Engineer: The target is a DUF721 domain-containing protein from unclassified Candidatus Peregrinibacteria.

Target sequence: MPFVPLSTLIPKTAAKYALKETLEASWVVYQCTQILNTDFPQLASSLQVSRYKNKILTIQTQTACVAQEIKLNQANFAKALKQKGIIVNKISLKIGSK

Starting nanobody, numbered sequentially along the chain: QVQLQESGGGVVGPGGSLRLACAFSGRLSSRSIMAWFRQTPGEERDFVAAIDRSGDVTSYGDFVEGRFTITRDNAKNTVNLQMNFLKPEDTADYYCAAIDDDDDGNIFFYWGQGTQVTVSS

Folding the sequences together gives this model.
Amino acid sequence: MPFVPLSTLIPKTAAKYALKETLEASWVVYQCTQILNTDFPQLASSLQVSRYKNKILTIQTQTACVAQEIKLNQANFAKALKQKGIIVNKISLKIGSK
Amino acid sequence: QVQLQESGGGVVGPGGSLRLACAFSGRLSSRSIMAWFRQTPGEERDFVAAIDRSGDVTSYGDFVEGRFTITRDNAKNTVNLQMNFLKPEDTADYYCAAIDDDDDGNIFFYWGQGTQVTVSS
């Protein structure tokens, strides 16, 4: 058998999986941002969709009032996401950021 | 701040080739991904290709069918998309993107301004 460096075999397999996972998460974050900008334009400057992992979408908000607005509209938001094929089991709201 | 600038777009006949380039500047982490997307008017952006920081791990949209190759040169801070056997349906605005995260796992998307590719009969 010709010599094949171990780093070539193992890191490429794990790195390919990580790339696909990152692309999928990043695409969801992008799509969620577009929906919020379209459906809640008054809030767009006061929030940031930051993460999607394990079907948990994380949104950072500047104030508790902005977080409350997202929470009150959570079902409509999840429905819009589902129509794009995006499944969200939980929206995690993080209030305040530097 | 991360800034991205595309070049290399233009008009080409069917079956032709174009090479897109993206120069990027600013701080990108060792986990950063560079990507190409494309968009036709009235449609959402569509994934074309992505490459990790190492330059060795790539992914392509299904419609690429082996016709495009993404490469990354970290010394020059560039990413390139070699497009061969171009078809009229490849006509679109092509956007370079950088995808990075912070230590808390928050994802950031940075976009270039786009470069037009037109494949005309």
């Amino acid at each position: 058998m010709p010599f094949v460096p171990l780093s070539t075999l193992i890191p490429k397999t794990a790195a390919k999986y990580a790339l696909k996972e990152t692309l999928e998460a990043s695409w969801v974050v992008y799509q969620c941002t577009q929906i919020l900008n379209t459906d809640f334009p008054q809030l767009a400057s006061s929030l940031q969709v930051s993460r999607y992992k394990n079907k948990i979408l994380t949104i950072q908000t500047q104030t508790a009032c902005v977080a409350q607005e997202i929470k009150l509209n959570q079902a409509n938001f999840a429905k819009a996401l589902k129509q794009k094929g995006i499944i969200v089991n939980k929206i995690s709201l993080k209030i305040g950021s530097k | 701040q991360v800034q991205l600038q595309e070049s290399g777009g233009g008009v080409v006949g069917p079956g032709g080739s174009l090479r897109l380039a993206c120069a990027f500047s600013g701080r990108l982490s060792s986990r950063s991904i560079m990507a190409w997307f494309r968009q036709t008017p009235g449609e959402e952006r569509d994934f074309v290709a992505a490459i990790d920081r190492s330059g060795d791990v790539t992914s392509y949209g299904d419609f690429v069918e082996g016709r495009f190759t993404i490469t990354r040169d970290n010394a020059k801070n560039t990413v390139n998309l070699q497009m061969n056997f171009l078809k009229p349906e490849d006509t679109a605005d092509y956007y370079c993107a950088a995808i990075d995260d912070d230590d808390d796992g928050n994802i950031f998307f940075y976009w270039g301004q786009g470069t037009q590719v037109t494949v005309s009969s």

Analyst: All structures and binding effects discussed here are computed rather than measured.

Engineer: What does the first trial, I33→F/N106→L, do to the binder?

Analyst: I33 in CDR1 rests against the target's helical L19 and T22, while N106 in CDR3 hydrogen-bonds to target strand residue S50. Predicted affinity falls. F33 adds target L23 to its contacts, but L106 only grazes the strand. Leucine's side chain cannot hydrogen-bond, which may contribute, though either mutation could be responsible.

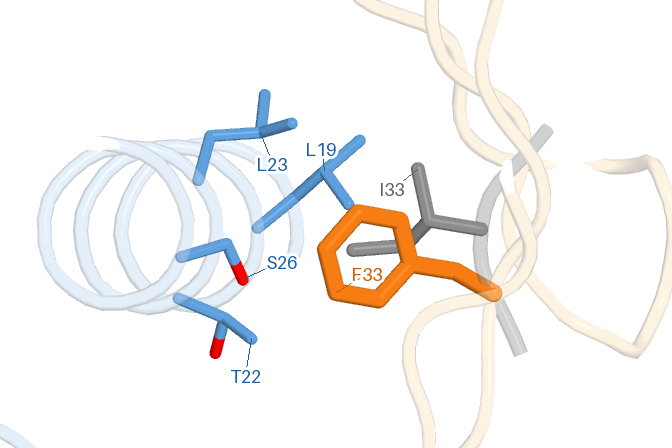
I33→F near target L19, T22 and L23, with the old side chain gray, the new one orange and target residues blue. Here and below, any dashes link polar atoms that lie close in one sampled model; the discussion ignores those that don't recur across predictions.

Engineer: What about I33→V/N106→Y/F108→Y/F109→D?

Analyst: Besides I33 and N106, this changes CDR3's F108, which brushes target Q48, and F109, which lies against target S26 and Y30. It ranks lower than the baseline, the best design so far. Y106 meets target S50 and R51, and D109 hydrogen-bonds to target S26. However, the pose shifts: binder I99 gains target T22, while framework F37 loses target W27. The lost aromatic contacts may outweigh the additions.

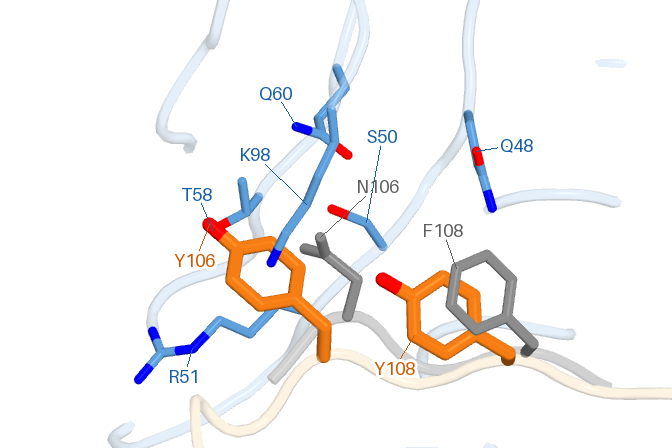
N106→Y and F108→Y with target Q48, S50, R51 and K98.

Engineer: And I107→Y alone?

Analyst: I107 in CDR3 touches the target's A25 and S26 and forms a backbone-to-backbone hydrogen bond with its S50. The ranking is essentially unchanged, so the baseline stays. Y107 reaches target T22 as well but loses that bond, and the two effects may cancel.

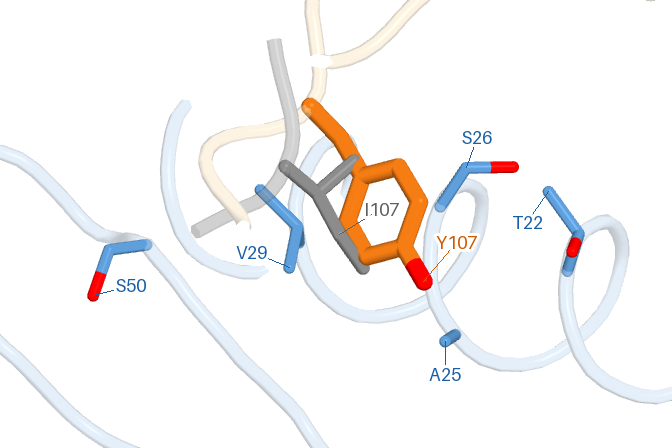
I107→Y among target T22, A25, S26 and S50.

Engineer: How does T58→I/S59→R/G105→T/F108→S fare?

Analyst: All four make light contacts: CDR2's T58 and S59 with the target helix around L19, and CDR3's G105 and F108 with the strand at target Q48, S50 and R51. The predicted loss is large, and the binder cannot be placed reliably. Arginine near target K16 and K20 could be repelled, or the loop may need glycine's flexibility, but neither idea is tested separately.

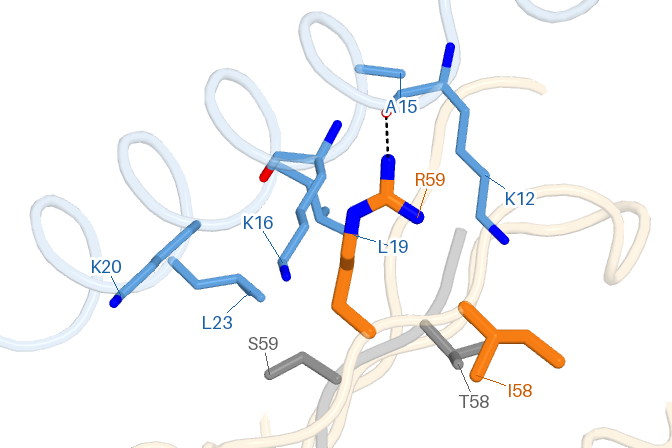
S59→R and T58→I beside target K16, L19, K20 and L23.

Engineer: What happens with D52→F?

Analyst: D52 in CDR2 only skims target A15. The variant ranks lower, with no dependable binding geometry. A bulky ring may not fit here, or the aspartate may help shape the loop.

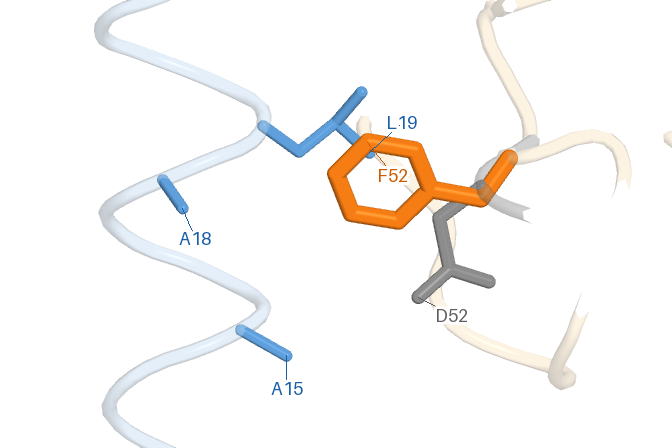
D52→F near target A15, A18 and L19.

Engineer: Next comes I33→V/D52→T/S59→G/D104→R.

Analyst: I33 contacts target L19 and T22, D52 and S59 skim the same helix, and CDR3's D104 lightly touches target R51. Predicted affinity drops. V33 keeps only L19, T52 and G59 just graze it, and R104 has no lasting contact. Thinner helix coverage could explain this, as could placing a positive charge near the target's arginine.

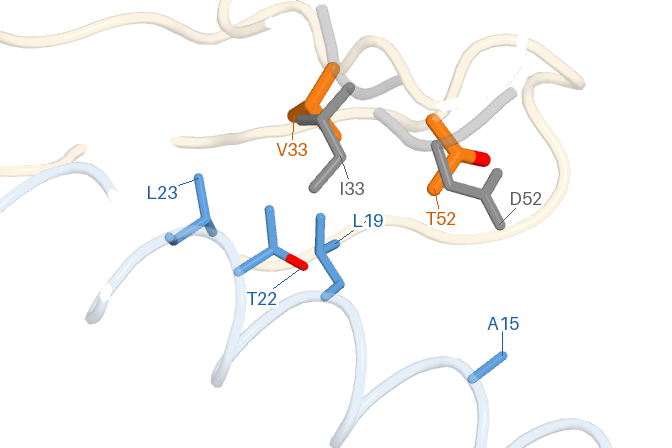
I33→V and D52→T with target A15, L19 and T22.

Engineer: What does I99→P do?

Analyst: I99, at the start of CDR3, sits against target S26. Predicted affinity falls sharply, and no trustworthy pose emerges. Proline restricts the backbone and removes its amide hydrogen, so it may distort the loop while also giving up isoleucine's contact.

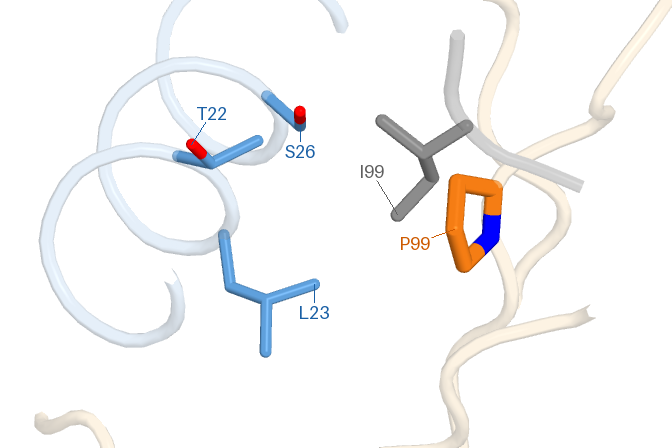
I99→P facing target T22, L23 and S26.

Engineer: And A50→S/V57→L/S59→Y/G105→S?

Analyst: In CDR2, A50 touches target L23, and V57 nestles against target A15, K16 and L19. S59 and G105 make only glancing contacts. The result is a predicted loss, in a different pose. L57 now meets target P11, while Y59 hydrogen-bonds to that proline's backbone and touches target K12 and K16. These new contacts apparently fail to replace the original fit along the helix.

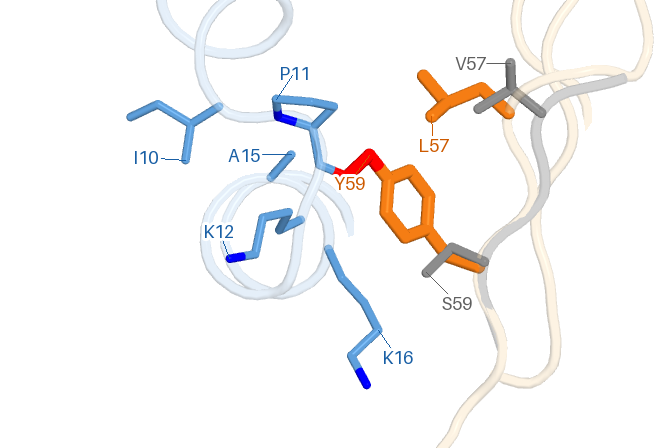
S59→Y and V57→L near target P11, K12 and K16, with the old binder laid onto the new pose.

Engineer: What comes of R53→S/D101→P/N106→Y/F109→N?

Analyst: R53 in CDR2 and D101 in CDR3 have no persistent target contacts. N106 bonds to target S50, and F109 covers target S26 and Y30. Predicted affinity rises, and this becomes the baseline. S53 remains out of contact, P101 settles against target T22, and Y106 lies over target S50 and R51. N109 hydrogen-bonds to both the side chain and backbone of target S26.

Engineer: Which mutation matters most?

Analyst: None is isolated, and Y106 also appears in an earlier lower-ranking variant. Asparagine's amide can both donate and accept hydrogen bonds, which plausibly suits the serine, and proline may steady the loop at 101.

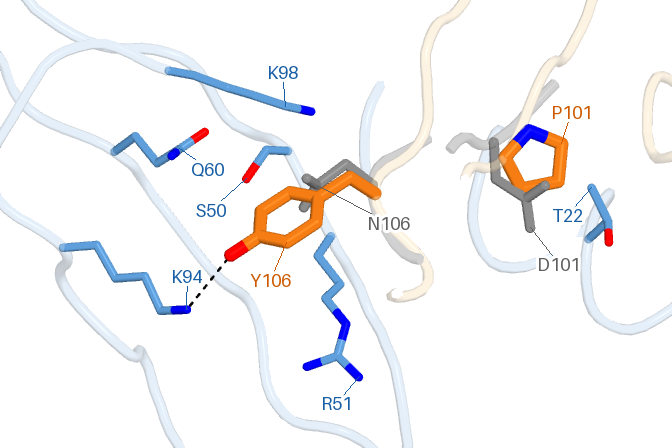
N106→Y and D101→P with target T22, S50 and R51.

Engineer: On that baseline, what about I51→V/D104→M/G105→V/I107→V?

Analyst: CDR2's I51 grazes target L19. D104 and I107 make backbone hydrogen bonds to target R51 and S50 respectively, and G105 brushes both. This ranks far lower, and its placement is uncertain. Three mutations fall where CDR3 meets the target strand, so a disturbed backbone fit is a reasonable guess.

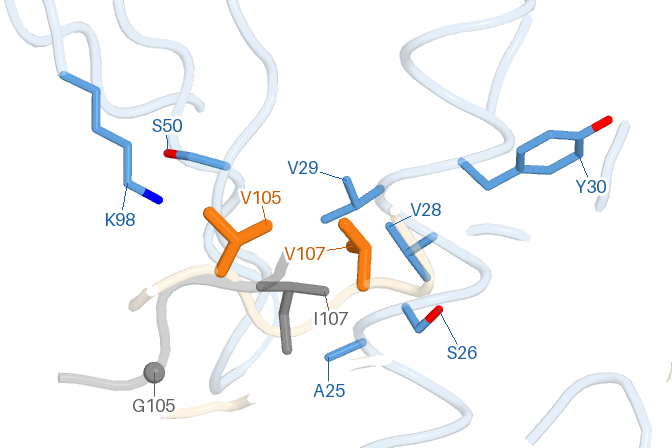
I107→V and G105→V near target A25, S26 and S50, with the variant laid onto the earlier design's pose.

Engineer: Does F108→Y alone change anything?

Analyst: F108 has no consistent target contact in this baseline. Predicted affinity holds about level, and the mutation is not kept. Y108 also finds no steady partner, so its hydroxyl seems to add little.

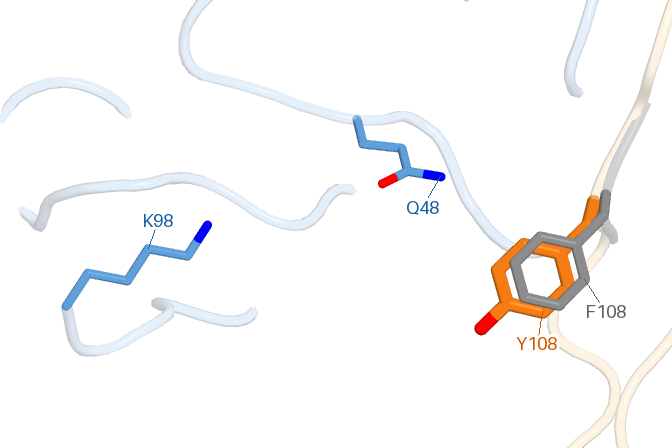
F108→Y with target Q48 and K98.

Engineer: How about V57→Y?

Analyst: V57 fits against the target's A15, K16 and L19. There is a large predicted loss, with no reliable pose. The ring is probably too big for a position so close to the helix.

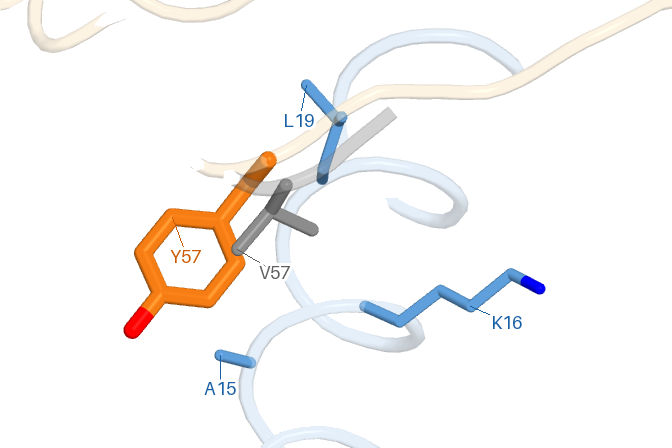
V57→Y beside target A15, K16 and L19.

Engineer: And V57→I?

Analyst: This replaces the same valine on the same three target residues. It ranks about equally, so valine stays. I57 preserves all three contacts, suggesting that the site tolerates one extra carbon on a similarly branched side chain.

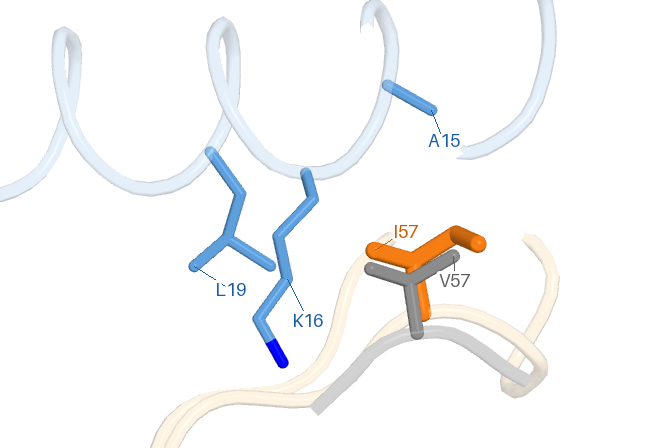
V57→I beside target A15, K16 and L19.

Engineer: What does S32→N/I33→V do?

Analyst: In CDR1, S32 makes no lasting contact, while I33 leans on target L19 and T22. This is a predicted gain, and both mutations carry forward. N32 stays out of contact and V33 keeps the same partners, so the contacts do not explain it. V33 also occurs in two lower-ranking combinations, and neither mutation can be credited alone.

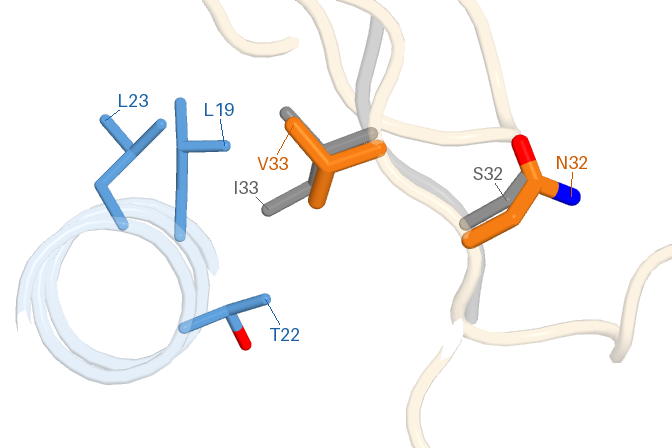
I33→V and S32→N near target L19, T22 and L23.

Engineer: Now F108→K?

Analyst: Here F108 just brushes target Q48. The variant ranks higher and becomes the baseline. K108 touches Q48 just as lightly, and framework E44 loses a hydrogen bond to target Q31, so the contacts offer no clear reason. Lysine may suit a seemingly exposed position better than the aromatic rings of phenylalanine or tyrosine.

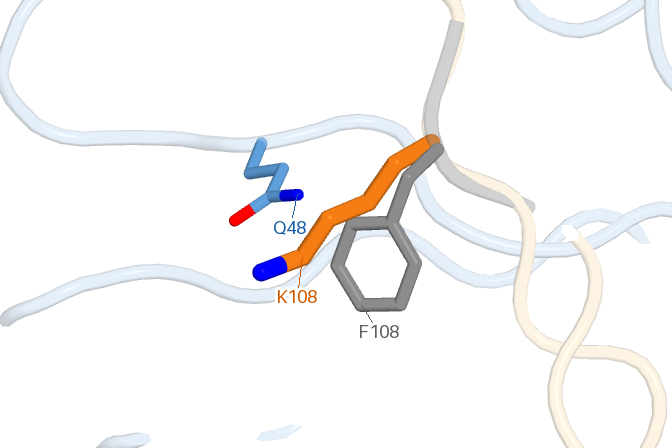
F108→K beside target Q48.

Engineer: What about I99→R?

Analyst: I99 still rests on target S26. Predicted affinity falls steeply, and the complex cannot be modelled with confidence. Taken with the proline result, this suggests that the position needs a moderately sized nonpolar side chain and an undistorted backbone.

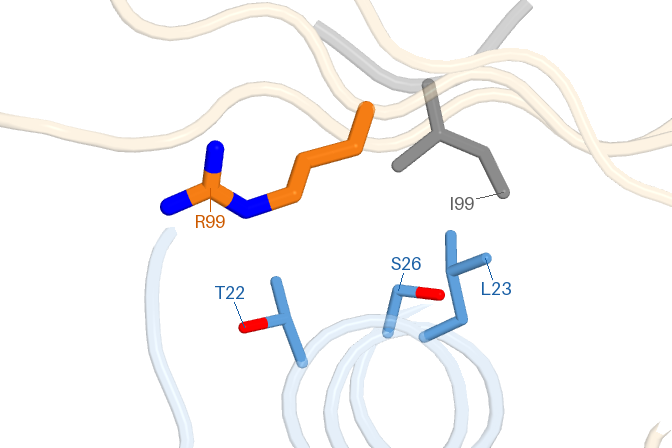
I99→R facing target T22, L23 and S26.

Engineer: And N32→S/D52→S/D103→E/K108→Y?

Analyst: N32 and CDR3's D103 lack steady contacts, D52 grazes target L19, and K108 grazes target Q48. It ranks below the baseline. S52 still skims L19, and the other three make no stable contact. The contacts explain little, though losing K108 fits the earlier predicted preference for lysine.

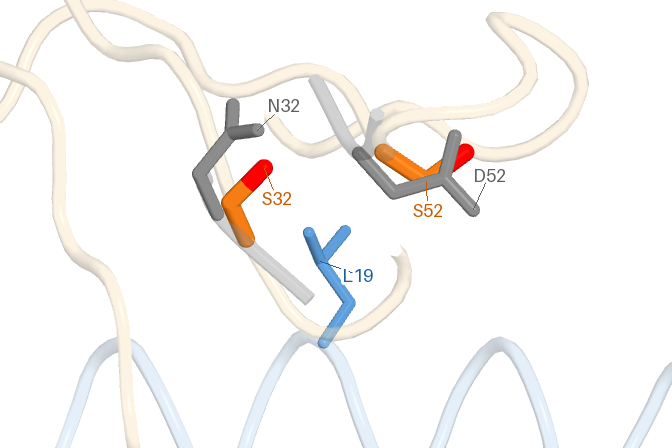
D52→S and N32→S with target L19.

Engineer: Which design comes out best overall?

Analyst: The one carrying S32→N/I33→V/R53→S/D101→P/N106→Y/F108→K/F109→N. It ranks far higher than the start, and its predicted interface is moderately confident.

Final sequence: QVQLQESGGGVVGPGGSLRLACAFSGRLSSRNVMAWFRQTPGEERDFVAAIDSSGDVTSYGDFVEGRFTITRDNAKNTVNLQMNFLKPEDTADYYCAAIDPDDDGYIKNYWGQGTQVTVSS

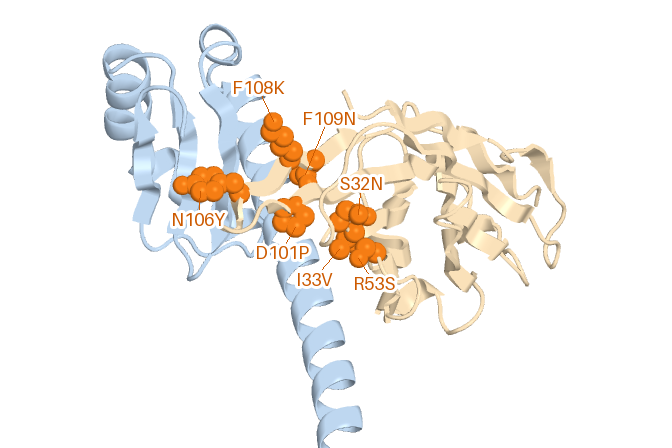
The whole final complex, with the target pale blue, the binder pale orange and side chains that differ from the start as orange spheres.

Engineer: What does this target want from a binder?

Analyst: The predictions favor compact nonpolar side chains along the target helix: binder V33 on L19 and T22, A50 on L23, valine or isoleucine at 57 on A15, K16 and L19, and I99 on S26. The framework contributes too, though no trial varies it. Binder F47 meets target L23, F37 and R45 meet target W27, R45 and W111 meet target Y30, and E44 forms a salt bridge with target K84.

In CDR3, the favored arrangement has backbone hydrogen bonds from binder D104 and I107 to target R51 and S50, with Y106 lying across both and polar N109 bonding to target S26. Lysine is preferred at binder 108, while Y106, N109, P101 and V33 have support only in combination.

The predictions argue against tyrosine at binder 57, phenylalanine at 52, and proline or arginine at 99. They also suggest caution with G105, since every combination replacing it ranks lower, and with new contacts that come at the cost of the pose along the helix.